User: The target is the TonB protein from Pseudomonas, and the binder is an antibody Fv, numbered sequentially along each chain.

Target sequence: MLAHLQKYKKYPPGAQRSGKEGMNRLRFVVDGEGNVLSYELEGRSGNADLDRATLEMIRKAQPLPKPPADLLKNGSVELVAPFVYNIDKRRR

Starting Fv: VH: QVQLKQSGPGLVQPSQSLSITCTVSGFSLTSYIVHWVRQSPGKGLEWLGVIYNRGNTKYNTPFTSRLSINKDNSKSQVFFKMNSLQSNDTAIYYCARTIKFEPRVMAYWGQGTLVTVSA VL: DILLTQSPVILSVSPGERVSFSCRASQSVLDELHWYQQRTNGSPRLLIKYADELVDGIPSRFSGSGSGTDFTLSINSVESEDIADYYCQQVFSRPFTFGAGTKLELK

Model: All structures and binding effects here come from computation, not measurement.

User: VH Tyr52 packs on the target's Leu37, while VL Glu32 hydrogen-bonds to Tyr39, contacts Leu55 and forms a salt bridge with Arg59. Does binding get worse or better with VH Y52N + VL E32V?

Model: Far worse, most likely, so the starting design remains the running best. No reliable pose emerges. Losing both an aromatic ring and a charge pair could explain this.

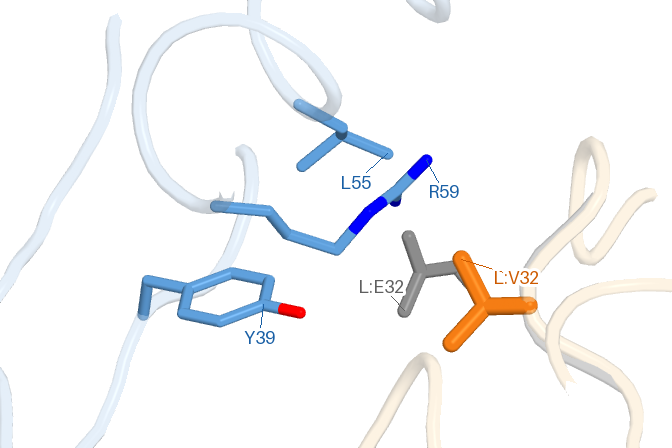
VL E32V overlaid on the earlier pose near Tyr39, Leu55 and Arg59, with the old side chain gray, the new orange and target residues blue. Dashes in these pictures mark polar contacts in a single prediction; the text follows the consensus of the predictions, so the two can differ.

User: VH Arg104 lies against the target's Tyr39 and hydrogen-bonds to its backbone. Estimate whether VH Y52F + VH R104H improves, impairs or maintains binding.

Model: It likely improves binding and becomes the running best. Phe52 still covers Leu37, so the hydroxyl seems dispensable. His104 keeps the Tyr39 packing without the hydrogen bond, and VL Asp31 loses its salt bridge to Arg59. These contacts don't explain the gain.

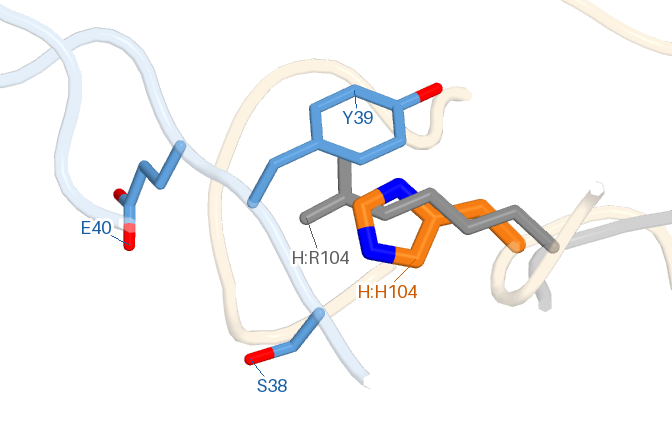
VH R104H beside the target's Ser38, Tyr39 and Glu40.

User: VL Arg94 now only grazes the target's Ser38 and Glu40. How does VL R94E compare with the running best?

Model: It is predicted to outperform it, and carries forward. Glu94 hardly reaches Glu40, and an acid is an odd neighbor for another acid. The benefit may be indirect, since VL Asp31 gains a salt bridge with the target's Arg52.

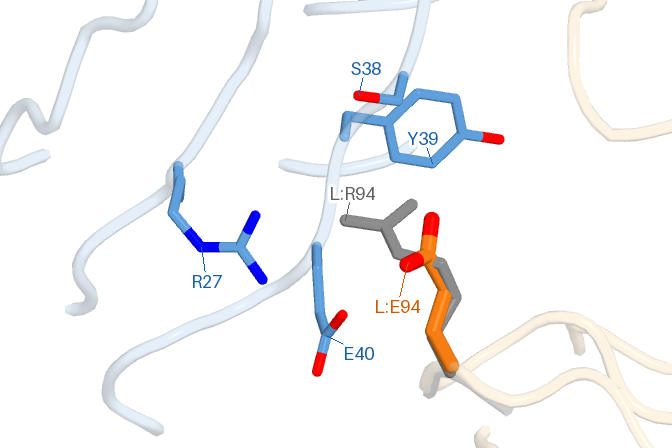
VL R94E with the target's Arg27, Ser38, Tyr39 and Glu40.

User: VH Pro103 rests on the target's Leu37 and Tyr39, and VH His104 on Tyr39. Is VH P103S + VH H104V worse or better?

Model: Much worse, most likely. Ser103 keeps only Leu37, Val104 scarcely meets Tyr39, and contacts shift elsewhere. Uncovering Tyr39 may be the cost, despite a new hydrogen bond to it from VL Tyr50.

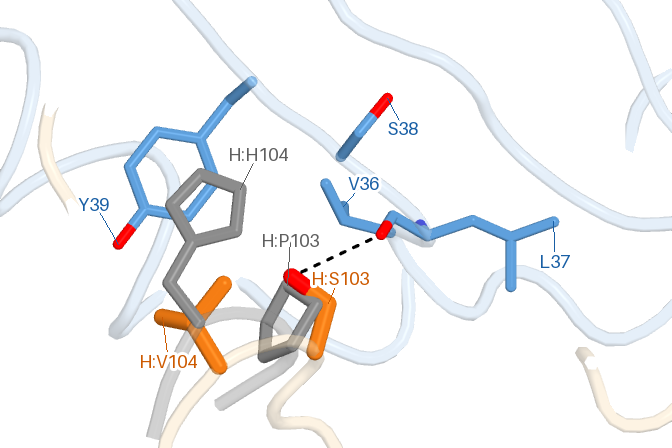
VH P103S + VH H104V along target residues Val36 to Tyr39.

User: VH Arg54 pairs with the target's Glu33 and packs on Gly75, while VL Asp31 pairs with Arg52. What is your estimate for VH R54G + VL D31S?

Model: It likely improves binding, and is the new running best. Both salt bridges go, as does the VL Glu32 hydrogen bond to Tyr39, though Ser31 still contacts Arg52. VH Asn56 gains hydrogen bonds to Asn74 and the Lys73 backbone, perhaps because glycine lets its loop settle closer. Neither swap can be credited alone.

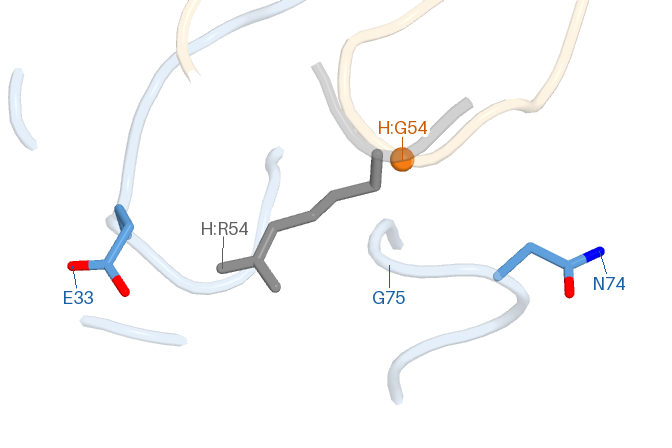
VH R54G near the target's Glu33, Asn74 and Gly75.

User: VH Phe101 packs on the target's Gln62 and Pro63, VL Leu30 on Ala48, Asp51 and Arg52, and VL Tyr50 on Arg59. The VL Glu94 backbone hydrogen-bonds to Glu40. How does VH F101R + VL L30T + VL Y50Q + VL E94T compare?

Model: It is expected to fall short. Arg101, Gln50 and Thr94 make hydrogen bonds to Asn35, Arg59 and Glu40 respectively, but Thr30 loses Ala48, and VH Asn56 loses its bonds to Lys73 and Ser76. The new polar contacts may not repay those losses.

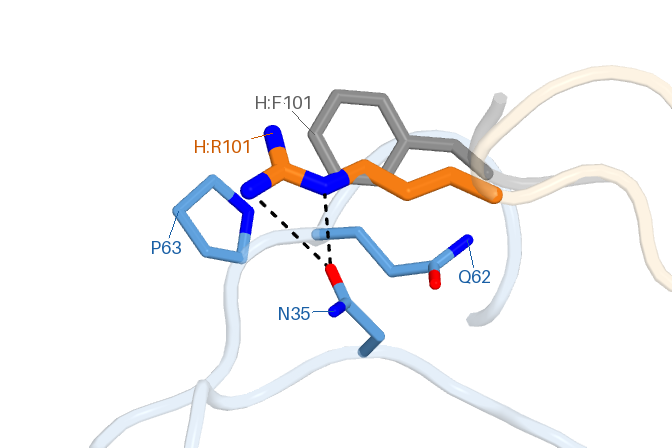
VH F101R with the target's Asn35, Gln62 and Pro63.

User: VH Phe101 also makes a backbone hydrogen bond to the target's Gln62, whereas VL Val55 has no lasting contact. Worse or better with VH F101Y + VL V55L?

Model: Most likely neither, so the running best stands. Tyr101 repeats the phenylalanine's contacts and Leu55 stays off the target, so the interface seems to gain nothing.

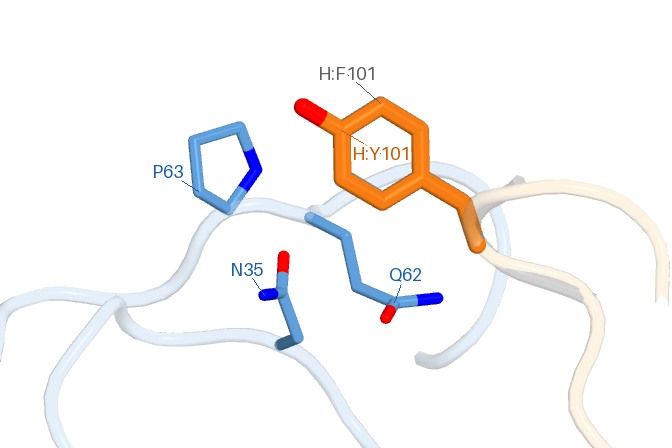
VH F101Y near the target's Asn35, Gln62 and Pro63.

User: With VH Phe101 on Gln62 and Pro63, and VH His104 on Tyr39, what would VH F101Y + VH H104Q do?

Model: It likely maintains binding and isn't kept. Gln104 packs on Tyr39 and hydrogen-bonds to its backbone, and VH Pro103 picks up Val36. Covering Tyr39 may matter more than bonding to it.

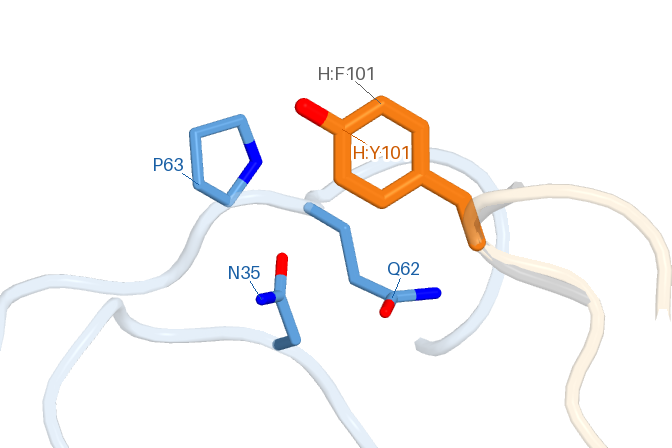
VH F101Y beside the target's Asn35, Gln62 and Pro63.

User: VH Asn53 hydrogen-bonds to the target's Asp31, VH Phe101 covers Gln62 and Pro63, VL Tyr50 lies on Arg59, and VL Phe92 on Leu41 and Arg44. How does VH N53T + VH F101Y + VL Y50Q + VL F92I compare?

Model: It is predicted to come out ahead, and all four swaps are kept. Thr53 and Tyr101 preserve the old contacts, while Gln50 and Ile92 only brush the target. VH Ile33 now packs on Leu37, VH Phe52 on Ser38, and VL Ser93 on Glu40, though hydrogen bonds to Glu40 are lost. A snugger fit on this strand may be the reason.

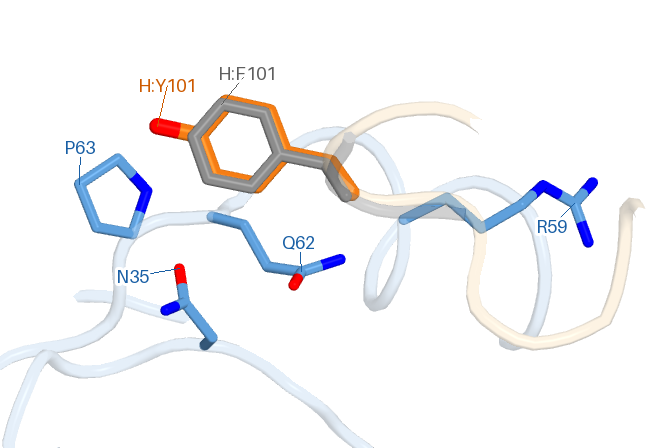
VH F101Y with the target's Asn35, Arg59, Gln62 and Pro63.

User: VH Ile33 sits on the target's Leu37, and VH Gly54 skims Asn74 and Gly75. Is VH I33P + VH G54S worse or better?

Model: Worse, most likely. Ser54 reaches Gly75, but Pro33 leaves the target, VH Phe52 loses Val29, and VH Asn56 loses its bonds to Lys73 and Asn74. Either swap might disturb these neighboring loops.

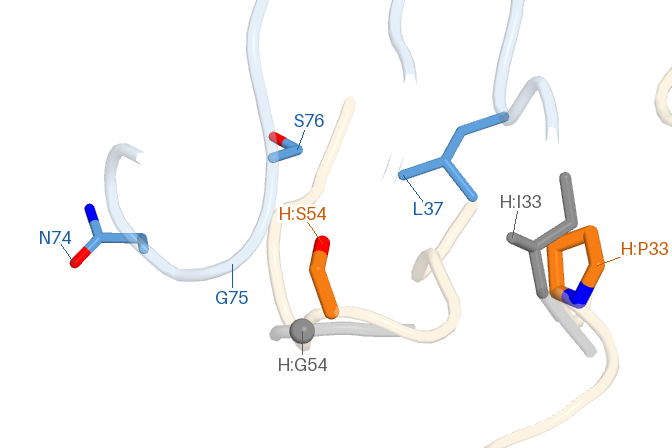
VH G54S + VH I33P near the target's Leu37, Asn74, Gly75 and Ser76.

User: VL Ser28 makes a backbone hydrogen bond to the target's Arg44. Estimate the effect of VL S28D.

Model: It likely maintains binding, leaving the running best unchanged. Asp28 keeps that bond but forms no salt bridge, so its charge appears to go unused.

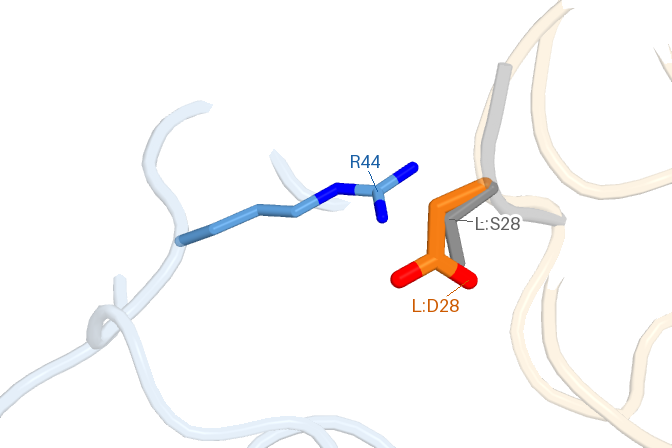
VL S28D beside the target's Arg44.

User: VH Gly54 lies near the target's Asn74 and Gly75, and VH Pro103 on Leu37 and Tyr39. How does VH G54D + VH P103D compare?

Model: It is predicted to fall far short, with no dependable pose. Burying an acid against Leu37 could be costly, and Asp54 might repel the target's Glu33.

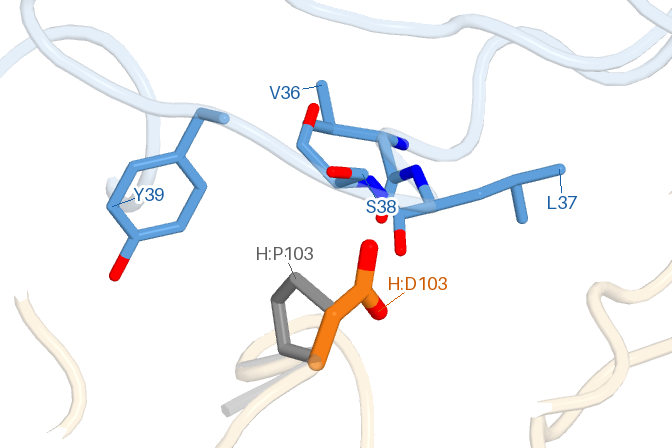
VH P103D overlaid on the earlier pose, along target residues Val36 to Tyr39.

User: And if VH Pro103, on Leu37 and Tyr39, changes alone? Worse or better with VH P103S?

Model: Most likely neither, and proline stays. Ser103 keeps Leu37 and gives up Tyr39. That points to VH H104V, alone or in combination, as the trouble in the earlier serine mutant, although the background has since changed.

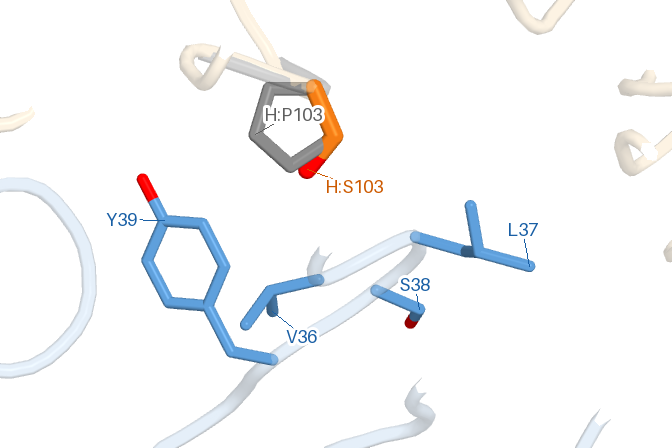
VH P103S along target residues Val36 to Tyr39.

User: VH Ile33 touches the target's Leu37, and VH Phe52 spans Val29, Leu37 and Ser38. VH Thr53 bonds to Asp31, and VH His104 covers Tyr39. What do you estimate for VH I33W + VH F52L + VH T53V + VH H104V?

Model: It likely impairs binding severely, and no trustworthy pose is found. Tryptophan may crowd Leu37, leucine lacks the flat ring, and valine cannot replace the Thr53 hydroxyl. Val104 also recurs, but the blame can't be divided.

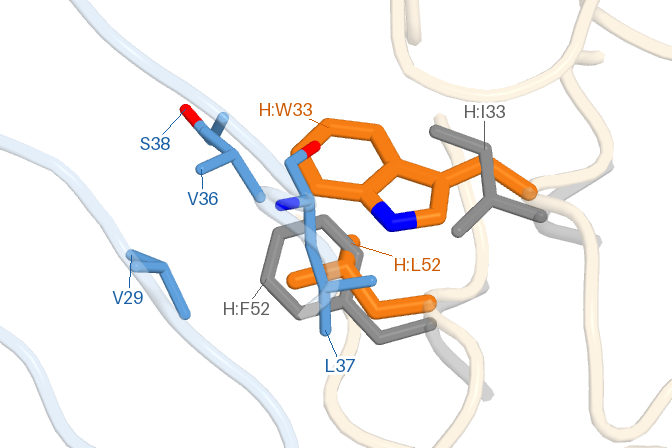
VH I33W + VH F52L overlaid on the earlier pose near the target's Val29, Val36, Leu37 and Ser38.

User: VL Glu32 contacts the target's Leu55 and pairs with Arg59, while VL Glu94 just grazes Ser38 and Glu40. How does VL E32Y + VL E94H compare?

Model: It is expected to fall short. Tyr32 packs on Tyr39 and Leu55, and His94 hydrogen-bonds to Glu40, but the Arg59 salt bridge is gone. That loss is a plausible cause, and would also fit the mutant with VL E32V.

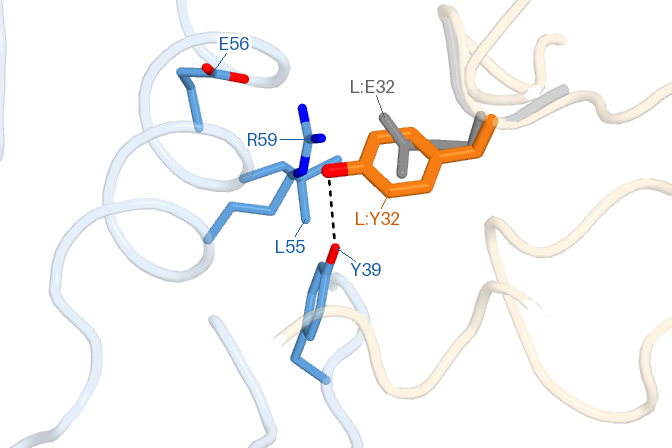
VL E32Y with the target's Tyr39, Leu55, Glu56 and Arg59.

User: VH Thr53 hydrogen-bonds to the target's Asp31, and the VL Ser28 backbone to Arg44. Worse or better with VH T53L + VL S28T?

Model: Worse, most likely. Both bonds disappear. Leu53 packs on Leu37 instead, possibly displacing its neighbors, since VH Ile33 loses Leu37 and VH Phe52 loses Val29.

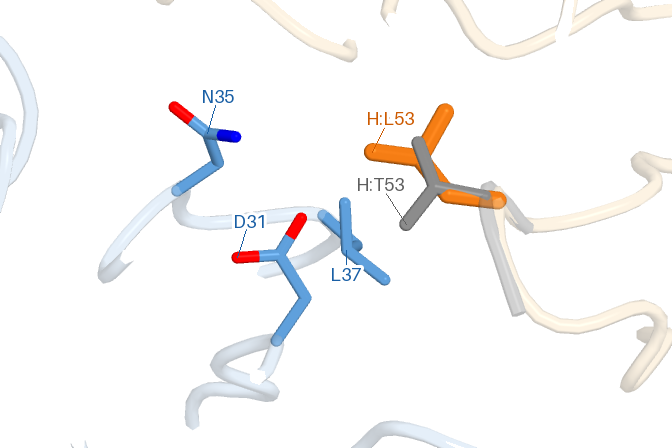
VH T53L near the target's Asp31, Asn35 and Leu37.

User: Which design is best overall, and what does this target want?

Model: The best carries VH Y52F + N53T + R54G + F101Y + R104H and VL D31S + Y50Q + F92I + R94E, and is predicted to bind far better than the start.

Final Fv: VH: QVQLKQSGPGLVQPSQSLSITCTVSGFSLTSYIVHWVRQSPGKGLEWLGVIFTGGNTKYNTPFTSRLSINKDNSKSQVFFKMNSLQSNDTAIYYCARTIKYEPHVMAYWGQGTLVTVSA VL: DILLTQSPVILSVSPGERVSFSCRASQSVLSELHWYQQRTNGSPRLLIKQADELVDGIPSRFSGSGSGTDFTLSINSVESEDIADYYCQQVISEPFTFGAGTKLELK

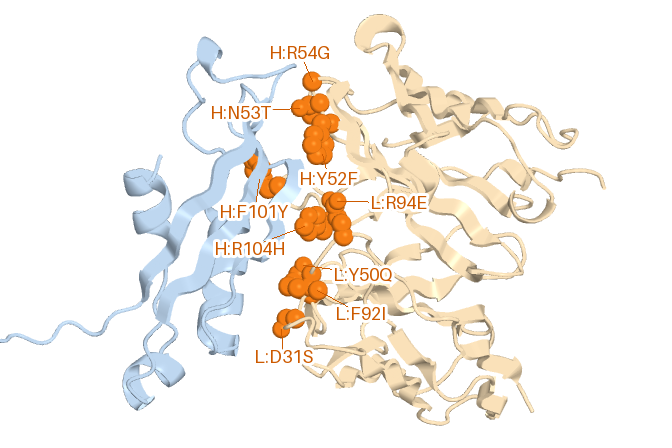
The final complex, with the target pale blue, the binder pale orange and side chains that differ from the start as orange spheres.

The predictions favor close packing over the target's Leu37 and Tyr39, using isoleucine at VH 33, an aromatic ring at VH 52, proline or serine at VH 103, and histidine or glutamine at VH 104. Phenylalanine or tyrosine at VH 101 suits Gln62 and Pro63, and VL Leu30 covers the helix around Ala48.

Around that packing, they favor a small hydrogen-bonding residue at VH 53 for the target's Asp31, glycine at VH 54 with VH Asn56 bonding near Asn74, and glutamate at VL 32 for Arg59.

They argue against valine at VH 104, aspartate at VH 103, hydrophobic residues at VH 53, and losing the ring at VH 52 or the acid at VL 32, though all of this comes from combined swaps. Extra hydrogen bonds or salt bridges alone are a poor guide to predicted binding.